Redesigning an antibody Fv against a glyoxalase from Rhodocytophaga

The site on this glyoxalase poses a mixed chemical problem. Helices and loops bring charged residues (E48, K54, E59, R60) close to greasy ones (I56, L61, V68) and to polar ones such as Q65, S69 and N72. A binder has to answer the charges without giving up its nonpolar contacts. The structures and the binding outcomes described here all come from computation; nothing has been tested at the bench.

The target chain, which may be one domain of the protein, is: MSRDSQLLNVRPTLHIDSESALPEEQFQNQTLRPILKLQNDLLLVIFESFLAEKSIHFERLTAFQQRVSIENAIKKDLPVRHTLIGCIMGLLTKAEYETFLANRLAYNKRLTALIISRLTDQLVKAQ

The starting Fv, heavy chain then light chain, is: VH: EVKLLESGGGLVKPGGSLKLSCTASGITISKNEMSWVRQIPEKRLEWVASIAELGFTNYPDSVAGRFTISRDNVRNILYLQMSSLRSEDTALYYCARSFEGGYWGQGTLVTVSS VL: DIVMTQAAFSNPVTLGTSASISCRSTKSLLSKSGKTYLYWYLQKPGQSPQLLIYQLSKLFSGVPNRFSSSGSGTDFTLRISRVEAEDVGVYYCAQGLGPSQTFGGGTKLEIK

In silico complex, binder last:
């Protein structure tokens, strides 16, 4: 069984309303979101390890400050950014990676936003 | 050995301004949550400002808009700029590394009186 | 705002016996991570406050193990076994759950 076949077999099935006409949105919903869900626990551990390494007392921040710290980490801290993005991109098939590269700036922007949203929804405390 | 030394206290009239300084050795101010806590002579401790490692600042309602905490990371100095001072701001002001660090300075006295 | 409440005085104790100091918060200090953000300080006469206990029950460096602390999310007790003369002072509880910090009014430990 090939690597690409094994990668496709481990992904969760998502029930997303997929009547989008845009190829980028289809790739996001059919490829990126399933991989993000698969990797969810690892993404959390990586981010929590980053907070510990930087001595950030995340639970003592306001909800707003927590959101800003997630955004700043993902947008500005290259080591944690590359690690989180790499956890997703490393699970693309070869064909999916070629699709990603064909519109790299747009897909990087989408992936960054998806990672921020996923961490924010799970880590930021209720208002 | 951690040492925190406050300075800049004194007598000031109501409505006046004063800037407190805290010099630190044995710790790096930018890598720690730092606080100003004041003590009224009748033994109350009141937190009045904090600055987190990432630079977020927080204040209680009693001083919000009048006090500003800041730091000079190059010189390793913590500041408290106080404005619109009132008689109830009279207290001994401590510089502290918050919580798990457990270190406090000896304090600098601020007296607000006409 | 989280209010921390303490009695102003403990019952006077005889040297070498045990003392207890109570503290109550208006909101649970237990966080989602399982940490309880409750702190104890001692202020000896003429000195700055010093940290004794952090995160409910952890002793700060150099604090003797005759000091201990326990509690629920809102009710807390500091215990001092074998009280010594140098334990005289005012004991403050404090909360550190949110960005705010609030202190109890302090409990004065008295020796008979």
């Amino acid at each position: 069984m090939s690597r690409d076949s094994q990668l496709l077999n481990v992904r969760p099935t998502l029930h997303i309303d997929s009547e989008s006409a845009l190829p980028e949105e289809q790739f996001q919903n059919q490829t990126l979101r399933p991989i993000l869900k698969l990797q969810n626990d690892l993404l959390l551990v990586i981010f929590e390890s980053f907070l510990a390494e930087k001595s950030i007392h995340f639970e003592r921040l306001t909800a707003f400050q927590q959101r800003v710290s997630i955004e700043n980490a993902i947008k500005k801290d290259l080591p944690v950014r590359h690690t989180l993005i790499g956890c997703i991109m490393g699970l693309l098939t070869k064909a999916e990676y070629e699709t990603f590269l064909a519109n790299r700036l747009a897909y990087n922007k989408r992936l960054t936003a998806l990672i921020i949203s996923r961490l924010t929804d799970q880590l930021v405390k209720a208002q | 050995e951690v040492k925190l030394l406050e300075s800049g206290g004194g007598l000031v009239k109501p409505g006046g301004s004063l800037k407190l300084s805290c010099t630190a050795s044995g710790i790096t101010i930018s890598k720690n949550e730092m606080s100003w806590v004041r003590q009224i002579p009748e033994k109350r401790l009141e937190w009045v400002a904090s600055i987190a490692e990432l630079g977020f600042t927080n204040y209680p309602d009693s001083v919000a808009g009048r006090f500003t905490i800041s730091r000079d990371n190059v010189r390793n100095i913590l500041y408290l700029q106080m404005s619109s001072l009132r008689s109830e701001d009279t207290a001994l002001y401590y510089c502290a590394r918050s919580f798990e660090g457990g270190y406090w300075g000896q304090g600098t006295l601020v007296t607000v009186s006409s | 705002d989280i209010v921390m409440t303490q009695a102003a005085f403990s019952n006077p104790v005889t040297l070498g016996t045990s003392a207890s100091i109570s503290c109550r918060s208006t909101k649970s200090l237990l966080s989602k991570s399982g940490k309880t953000y409750l702190y104890w300080y001692l202020q000896k006469p003429g000195q700055s406050p010093q940290l004794l206990i952090y995160q409910l029950s952890k002793l700060f460096s150099g604090v003797p193990n005759r000091f201990s602390s326990s509690g629920s999310g809102t009710d807390f007790t500091l215990r001092i076994s074998r009280v010594e003369a140098e334990d005289v002072g005012v004991y403050y509880c404090a909360q550190g759950l949110g960005p705010s910090q609030t202190f109890g009014g302090g409990t004065k430990l008295e020796i008979k």

Binder residues carry the prefix H: or L:, and target residues carry none. Numbering runs sequentially along each chain, so it is not an antibody scheme. In the starting model, H:E33 forms a salt bridge with target R60, H:F56 sits against target L61, Q65 and V68, and the light chain hydrogen-bonds to target E59. This design is the first baseline.

1. The first mutant combines H:N58Q, L:G98E and L:P99W. With these mutations in place, the binder is predicted to underperform the baseline by a wide margin, so the baseline stays. In the baseline, H:N58 hydrogen-bonds to target Q65, L:P99 lies against target T62, and L:G98 only grazes target R60. The model cannot place the three replacements with confidence. The added bulk at all three positions may be hard to accommodate, but the mutations arrive together and none can be singled out.

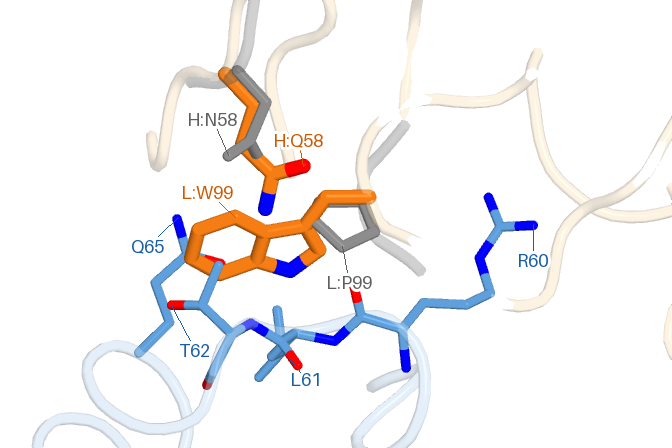
H:N58Q and L:P99W laid onto the earlier design's pose, with old side chains in gray, new ones in orange and target R60, L61, T62 and Q65 in blue. Dashes in these pictures mark polar contacts in a single prediction; some don't hold up in repeat predictions, and the text doesn't count them.

2. The next mutant pairs H:E33K with L:S31H. After these mutations, the binder is predicted to hold on to the target far more loosely than the baseline does, and the baseline is kept. H:E33 forms the salt bridge with target R60, and L:S31 hydrogen-bonds to target E59. Neither new side chain gets a reliable position in the model. Lysine probably hurts by setting a positive charge where a negative one had faced R60, though the share owed to L:S31H is unknown.

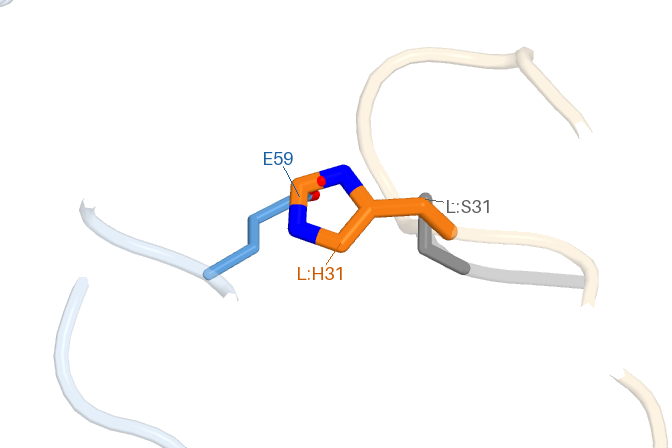
L:S31H laid onto the earlier design's pose, near target E59.

3. Here H:F56Y is joined by L:G98S. With this pair, predicted binding comes out much weaker than for the baseline, which carries on unchanged. H:F56 rests against target L61, Q65 and V68, while L:G98 has only marginal contact with R60. The model gives no dependable placement for the tyrosine or the serine. Tyrosine's added hydroxyl may suit this largely nonpolar contact poorly, but L:G98S could also contribute.

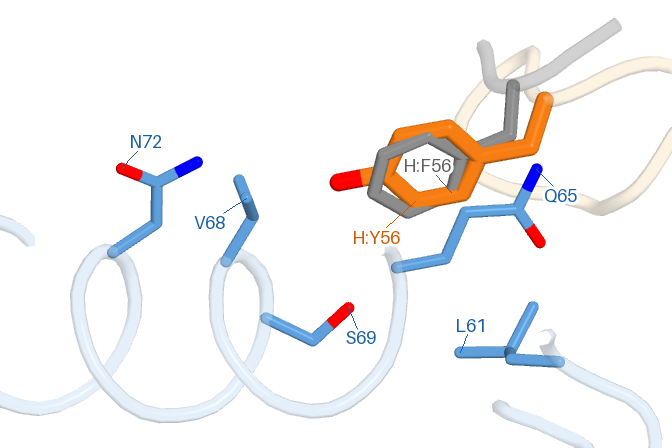
H:F56Y, with target L61, Q65, V68, S69 and N72.

4. H:F56Y returns, this time with H:F99Q. With both in place, the binder is predicted to underperform the baseline by a large margin, and the baseline remains. Besides the H:F56 contacts, this mutant alters H:F99, which lies against target R60 in the baseline. Both new side chains are uncertainly placed. Each mutation makes an aromatic contact more polar, which is a plausible reason for the loss, but the two effects cannot be separated.

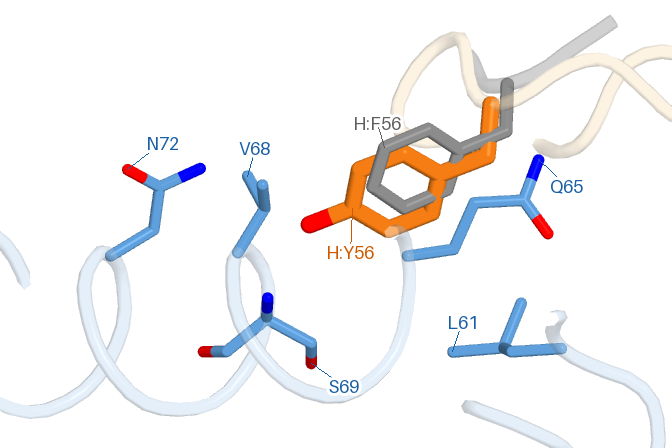
H:F56Y, with target L61, Q65, V68, S69 and N72.

5. L:Y37Q is tested alone. After this mutation, the binder is predicted to hold on to the target about as tightly as the baseline does, so the baseline keeps L:Y37. The tyrosine's hydrogen bond to target E59 gives way to a slight touch from the glutamine. Elsewhere, H:E33 gains a packing contact with R60, and the backbone of L:S100 gains a hydrogen bond to R60. These gains may offset the lost bond.

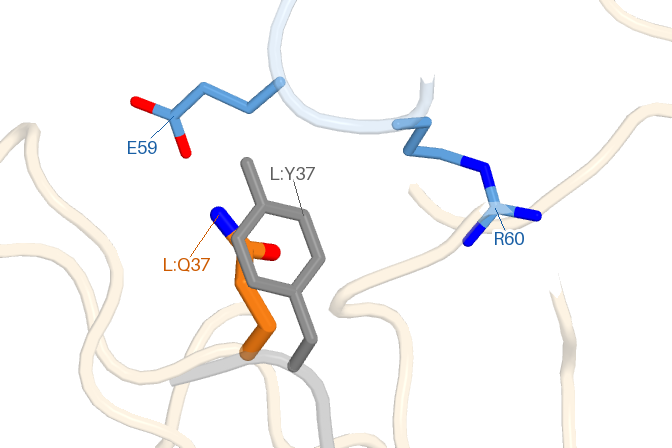
L:Y37Q, with target E59 and R60.

6. H:L54G, also a single mutation, removes a whole side chain. With it, predicted binding comes out about equal to the baseline, which is not replaced. H:L54 packs against target I56, and the glycine makes no lasting contact with the target. The leucine's contact therefore seems to contribute little in this version of the interface.

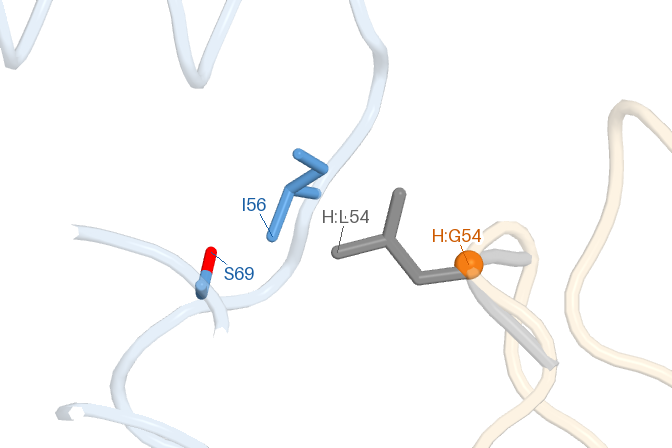
H:L54G, with target I56 and S69.

7. H:F99I swaps an aromatic side chain for a smaller aliphatic one. With it in place, the binder is predicted to outperform the baseline, and this mutant becomes the new baseline. Both phenylalanine and isoleucine pack against target R60, so the contacts do not explain the gain. They show only that an aromatic ring is not needed here.

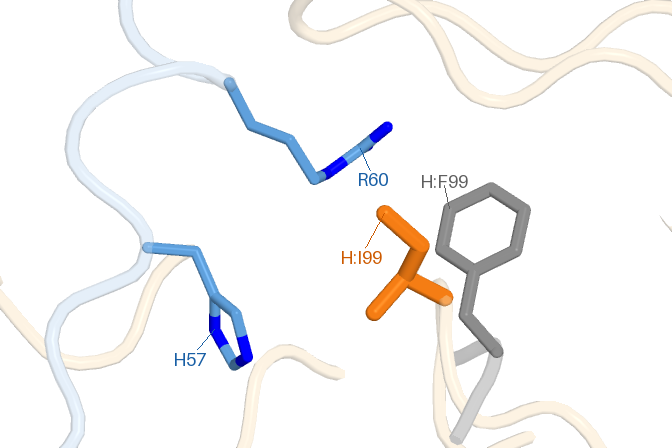
H:F99I, with target H57 and R60.

8. The next mutant brings together H:E53Q, L:Y37Q and L:P99V. After these mutations, the binder is predicted to hold on to the target more tightly than the baseline does, and all three are carried forward. H:E53 had hydrogen-bonded to target H57; H:Q53 instead bonds to the backbone of K54 and S55 and packs on I56. L:Q37 packs on E59 in place of the tyrosine's hydrogen bond. L:V99 keeps the contact with T62 but loses the proline's backbone hydrogen bond to R60. H:E33 gains contacts with H57, and H:L54 moves from I56 to N72. Removing a negative charge near target E59 may help, but the three mutations share the credit.

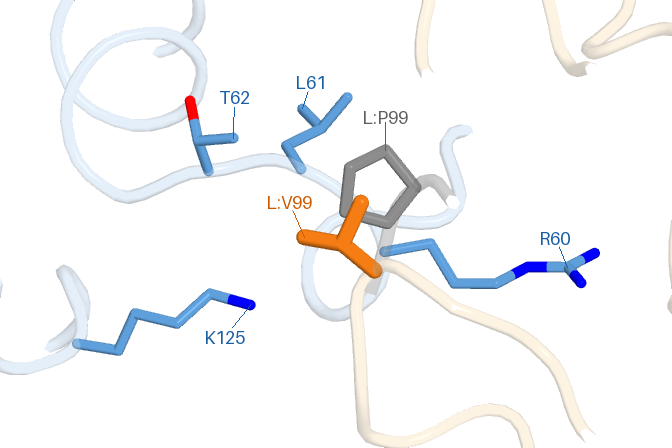
L:P99V, with target R60, L61, T62 and K125.

9. H:L54R and H:F56Y are now combined. With them, predicted binding comes out far weaker than for the baseline, which stands. H:L54 packs on target S69 and N72, and H:F56 on Q65 and V68. The model cannot settle either replacement. Adding charge and polarity to these packing positions is a likely problem, though the pair does not show which mutation matters more.

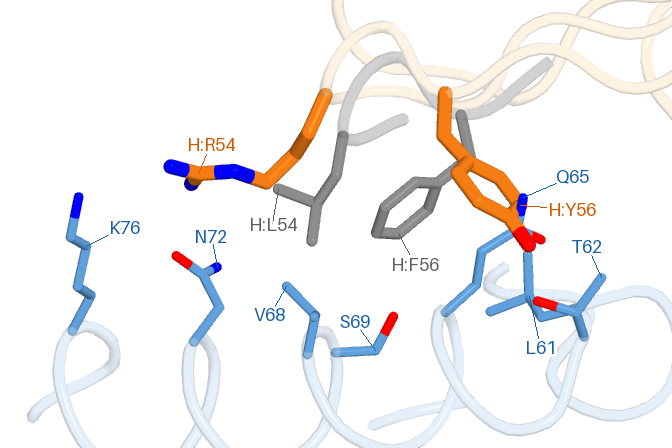
H:L54R and H:F56Y laid onto the earlier design's pose, with target L61, T62, Q65, V68, S69, N72 and K76.

10. This mutant carries H:A52F and H:E100T. With both in place, the binder is predicted to outperform the baseline, and it takes over as the baseline. H:A52 just brushes L61, whereas H:F52 packs on both R60 and L61. H:T100 packs on H57, which H:E100 had scarcely reached. H:S50 and H:N58 gain hydrogen bonds to R60, the latter to its backbone, and the backbone of L:V99 bonds to R60 again. H:Q53 gives up its packing on I56. The larger nonpolar surface of phenylalanine probably helps, but H:E100T may share the credit.

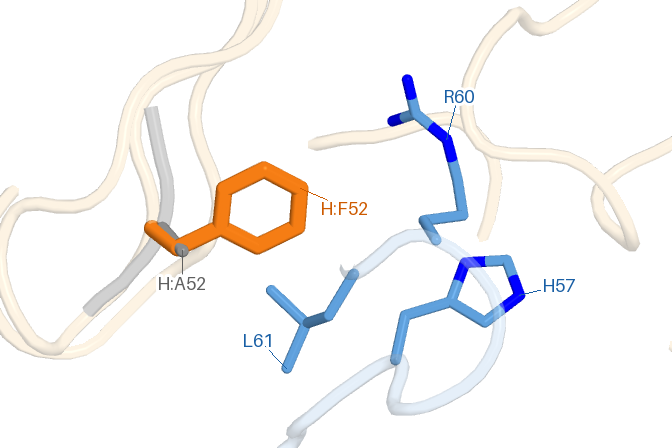
H:A52F, with target H57, R60 and L61.

11. H:L54F is paired with H:R97M. After these mutations, the binder is predicted to hold on to the target more loosely than the baseline does, and the baseline is retained. H:F54 packs on I56 and S69, losing the leucine's contact with N72. Position 97 has no stable target contact before or after. H:Q53 regains I56, but H:T100 loses H57. The bulkier ring may disturb its surroundings, although H:R97M cannot be excluded.

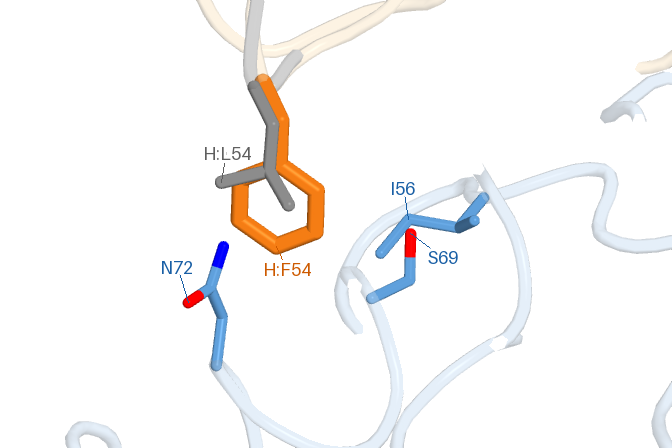
H:L54F, with target I56, S69 and N72.

12. H:F52V and H:F56V trim two aromatic side chains at once. With them, predicted binding comes out much weaker than for the baseline, which does not change. H:F52 covers R60 and L61, and H:F56 covers Q65 and V68. Neither valine is placed confidently. Valine offers less nonpolar surface than phenylalanine, a likely cause, but the two positions are not tested separately.

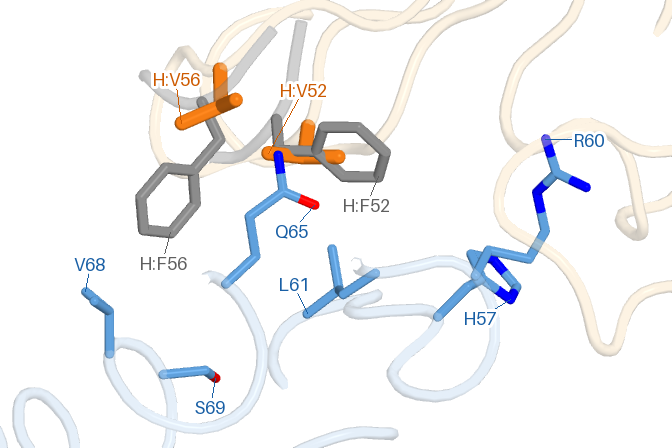
H:F52V and H:F56V, with target H57, R60, L61, Q65, V68 and S69.

13. H:S50Q, H:Q53Y and H:F56W are made together. With all three in place, the binder is predicted to underperform the baseline severely, and the baseline holds. H:Q50 keeps the hydrogen bond to R60, and H:W56 still packs on Q65 and V68. H:Y53 packs on I56 but loses the glutamine's bonds to the backbone of K54 and S55. H:L54 loses S69 and N72, and H:N58 loses its bond to the R60 backbone. New contacts from H:R97 and L:K32 do not compensate. Three larger side chains may crowd the loop, with no single one identifiable as the cause.

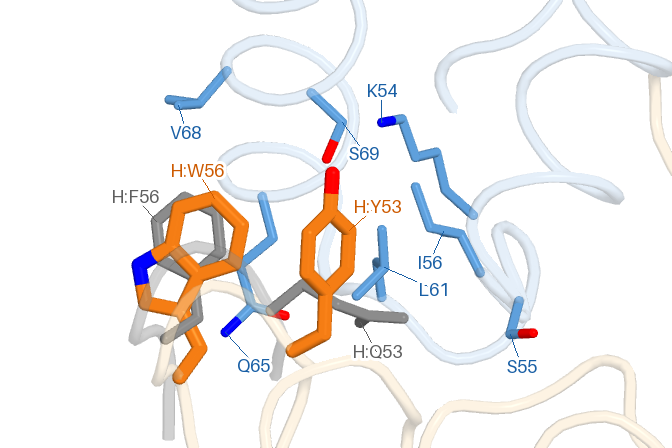
H:Q53Y and H:F56W, with target K54, S55, I56, L61, Q65, V68 and S69.

14. H:L54F appears again, now with H:I99L. After these mutations, the binder is predicted to hold on to the target far more loosely than the baseline does, so the baseline is unchanged. H:F54 packs on I56 and gives up S69 and N72, while position 99 only grazes H57 in either form. Those modest changes do not account for so large a predicted loss.

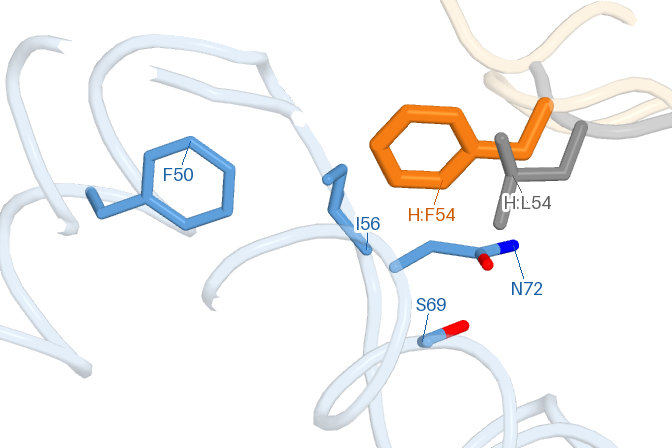
H:L54F, with target F50, I56, S69 and N72.

The best design overall is the mutant from paragraph 10, predicted to bind far more strongly than the starting Fv. It carries H:A52F, H:E53Q, H:F99I, H:E100T, L:Y37Q and L:P99V: VH: EVKLLESGGGLVKPGGSLKLSCTASGITISKNEMSWVRQIPEKRLEWVASIFQLGFTNYPDSVAGRFTISRDNVRNILYLQMSSLRSEDTALYYCARSITGGYWGQGTLVTVSS VL: DIVMTQAAFSNPVTLGTSASISCRSTKSLLSKSGKTQLYWYLQKPGQSPQLLIYQLSKLFSGVPNRFSSSGSGTDFTLRISRVEAEDVGVYYCAQGLGVSQTFGGGTKLEIK

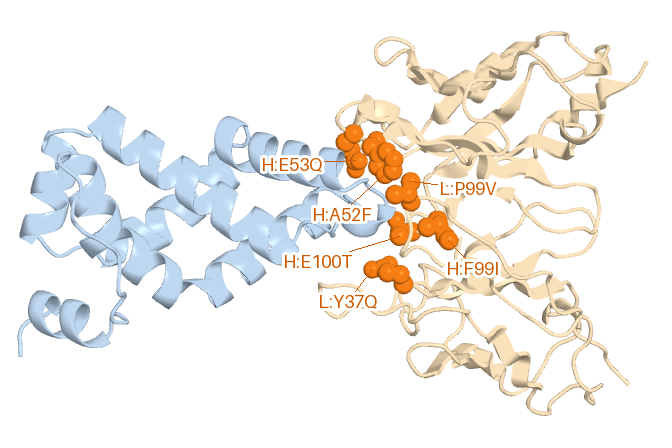
The whole final complex, with the target in pale blue, the binder in pale orange and the side chains that differ from the start as orange spheres.

The predictions favor a binder that surrounds target R60 with varied chemistry: an acid at H:33 for the salt bridge, a small polar residue at H:50 and a broad aromatic at H:52. Phenylalanine is the safest choice at H:56, against Q65 and V68, since tyrosine, valine and tryptophan all appear only in mutants that fare far worse, though always with other mutations. Asparagine at H:58 can bond to both Q65 and the R60 backbone. Glutamine at H:53 suits the exposed backbone of K54 and S55.

At H:54, leucine is a sound default. Glycine was tolerated in the early design, while arginine and phenylalanine appear only in losing combinations. Isoleucine at H:99 is favored for reasons the contacts leave open. On the light chain, a small polar residue at L:31 suits E59, L:K35 pairs with E48, and compact valine at L:99 fits T62. The main things to avoid are a positive charge facing R60, and added polarity or lost nonpolar surface where H:F56 packs.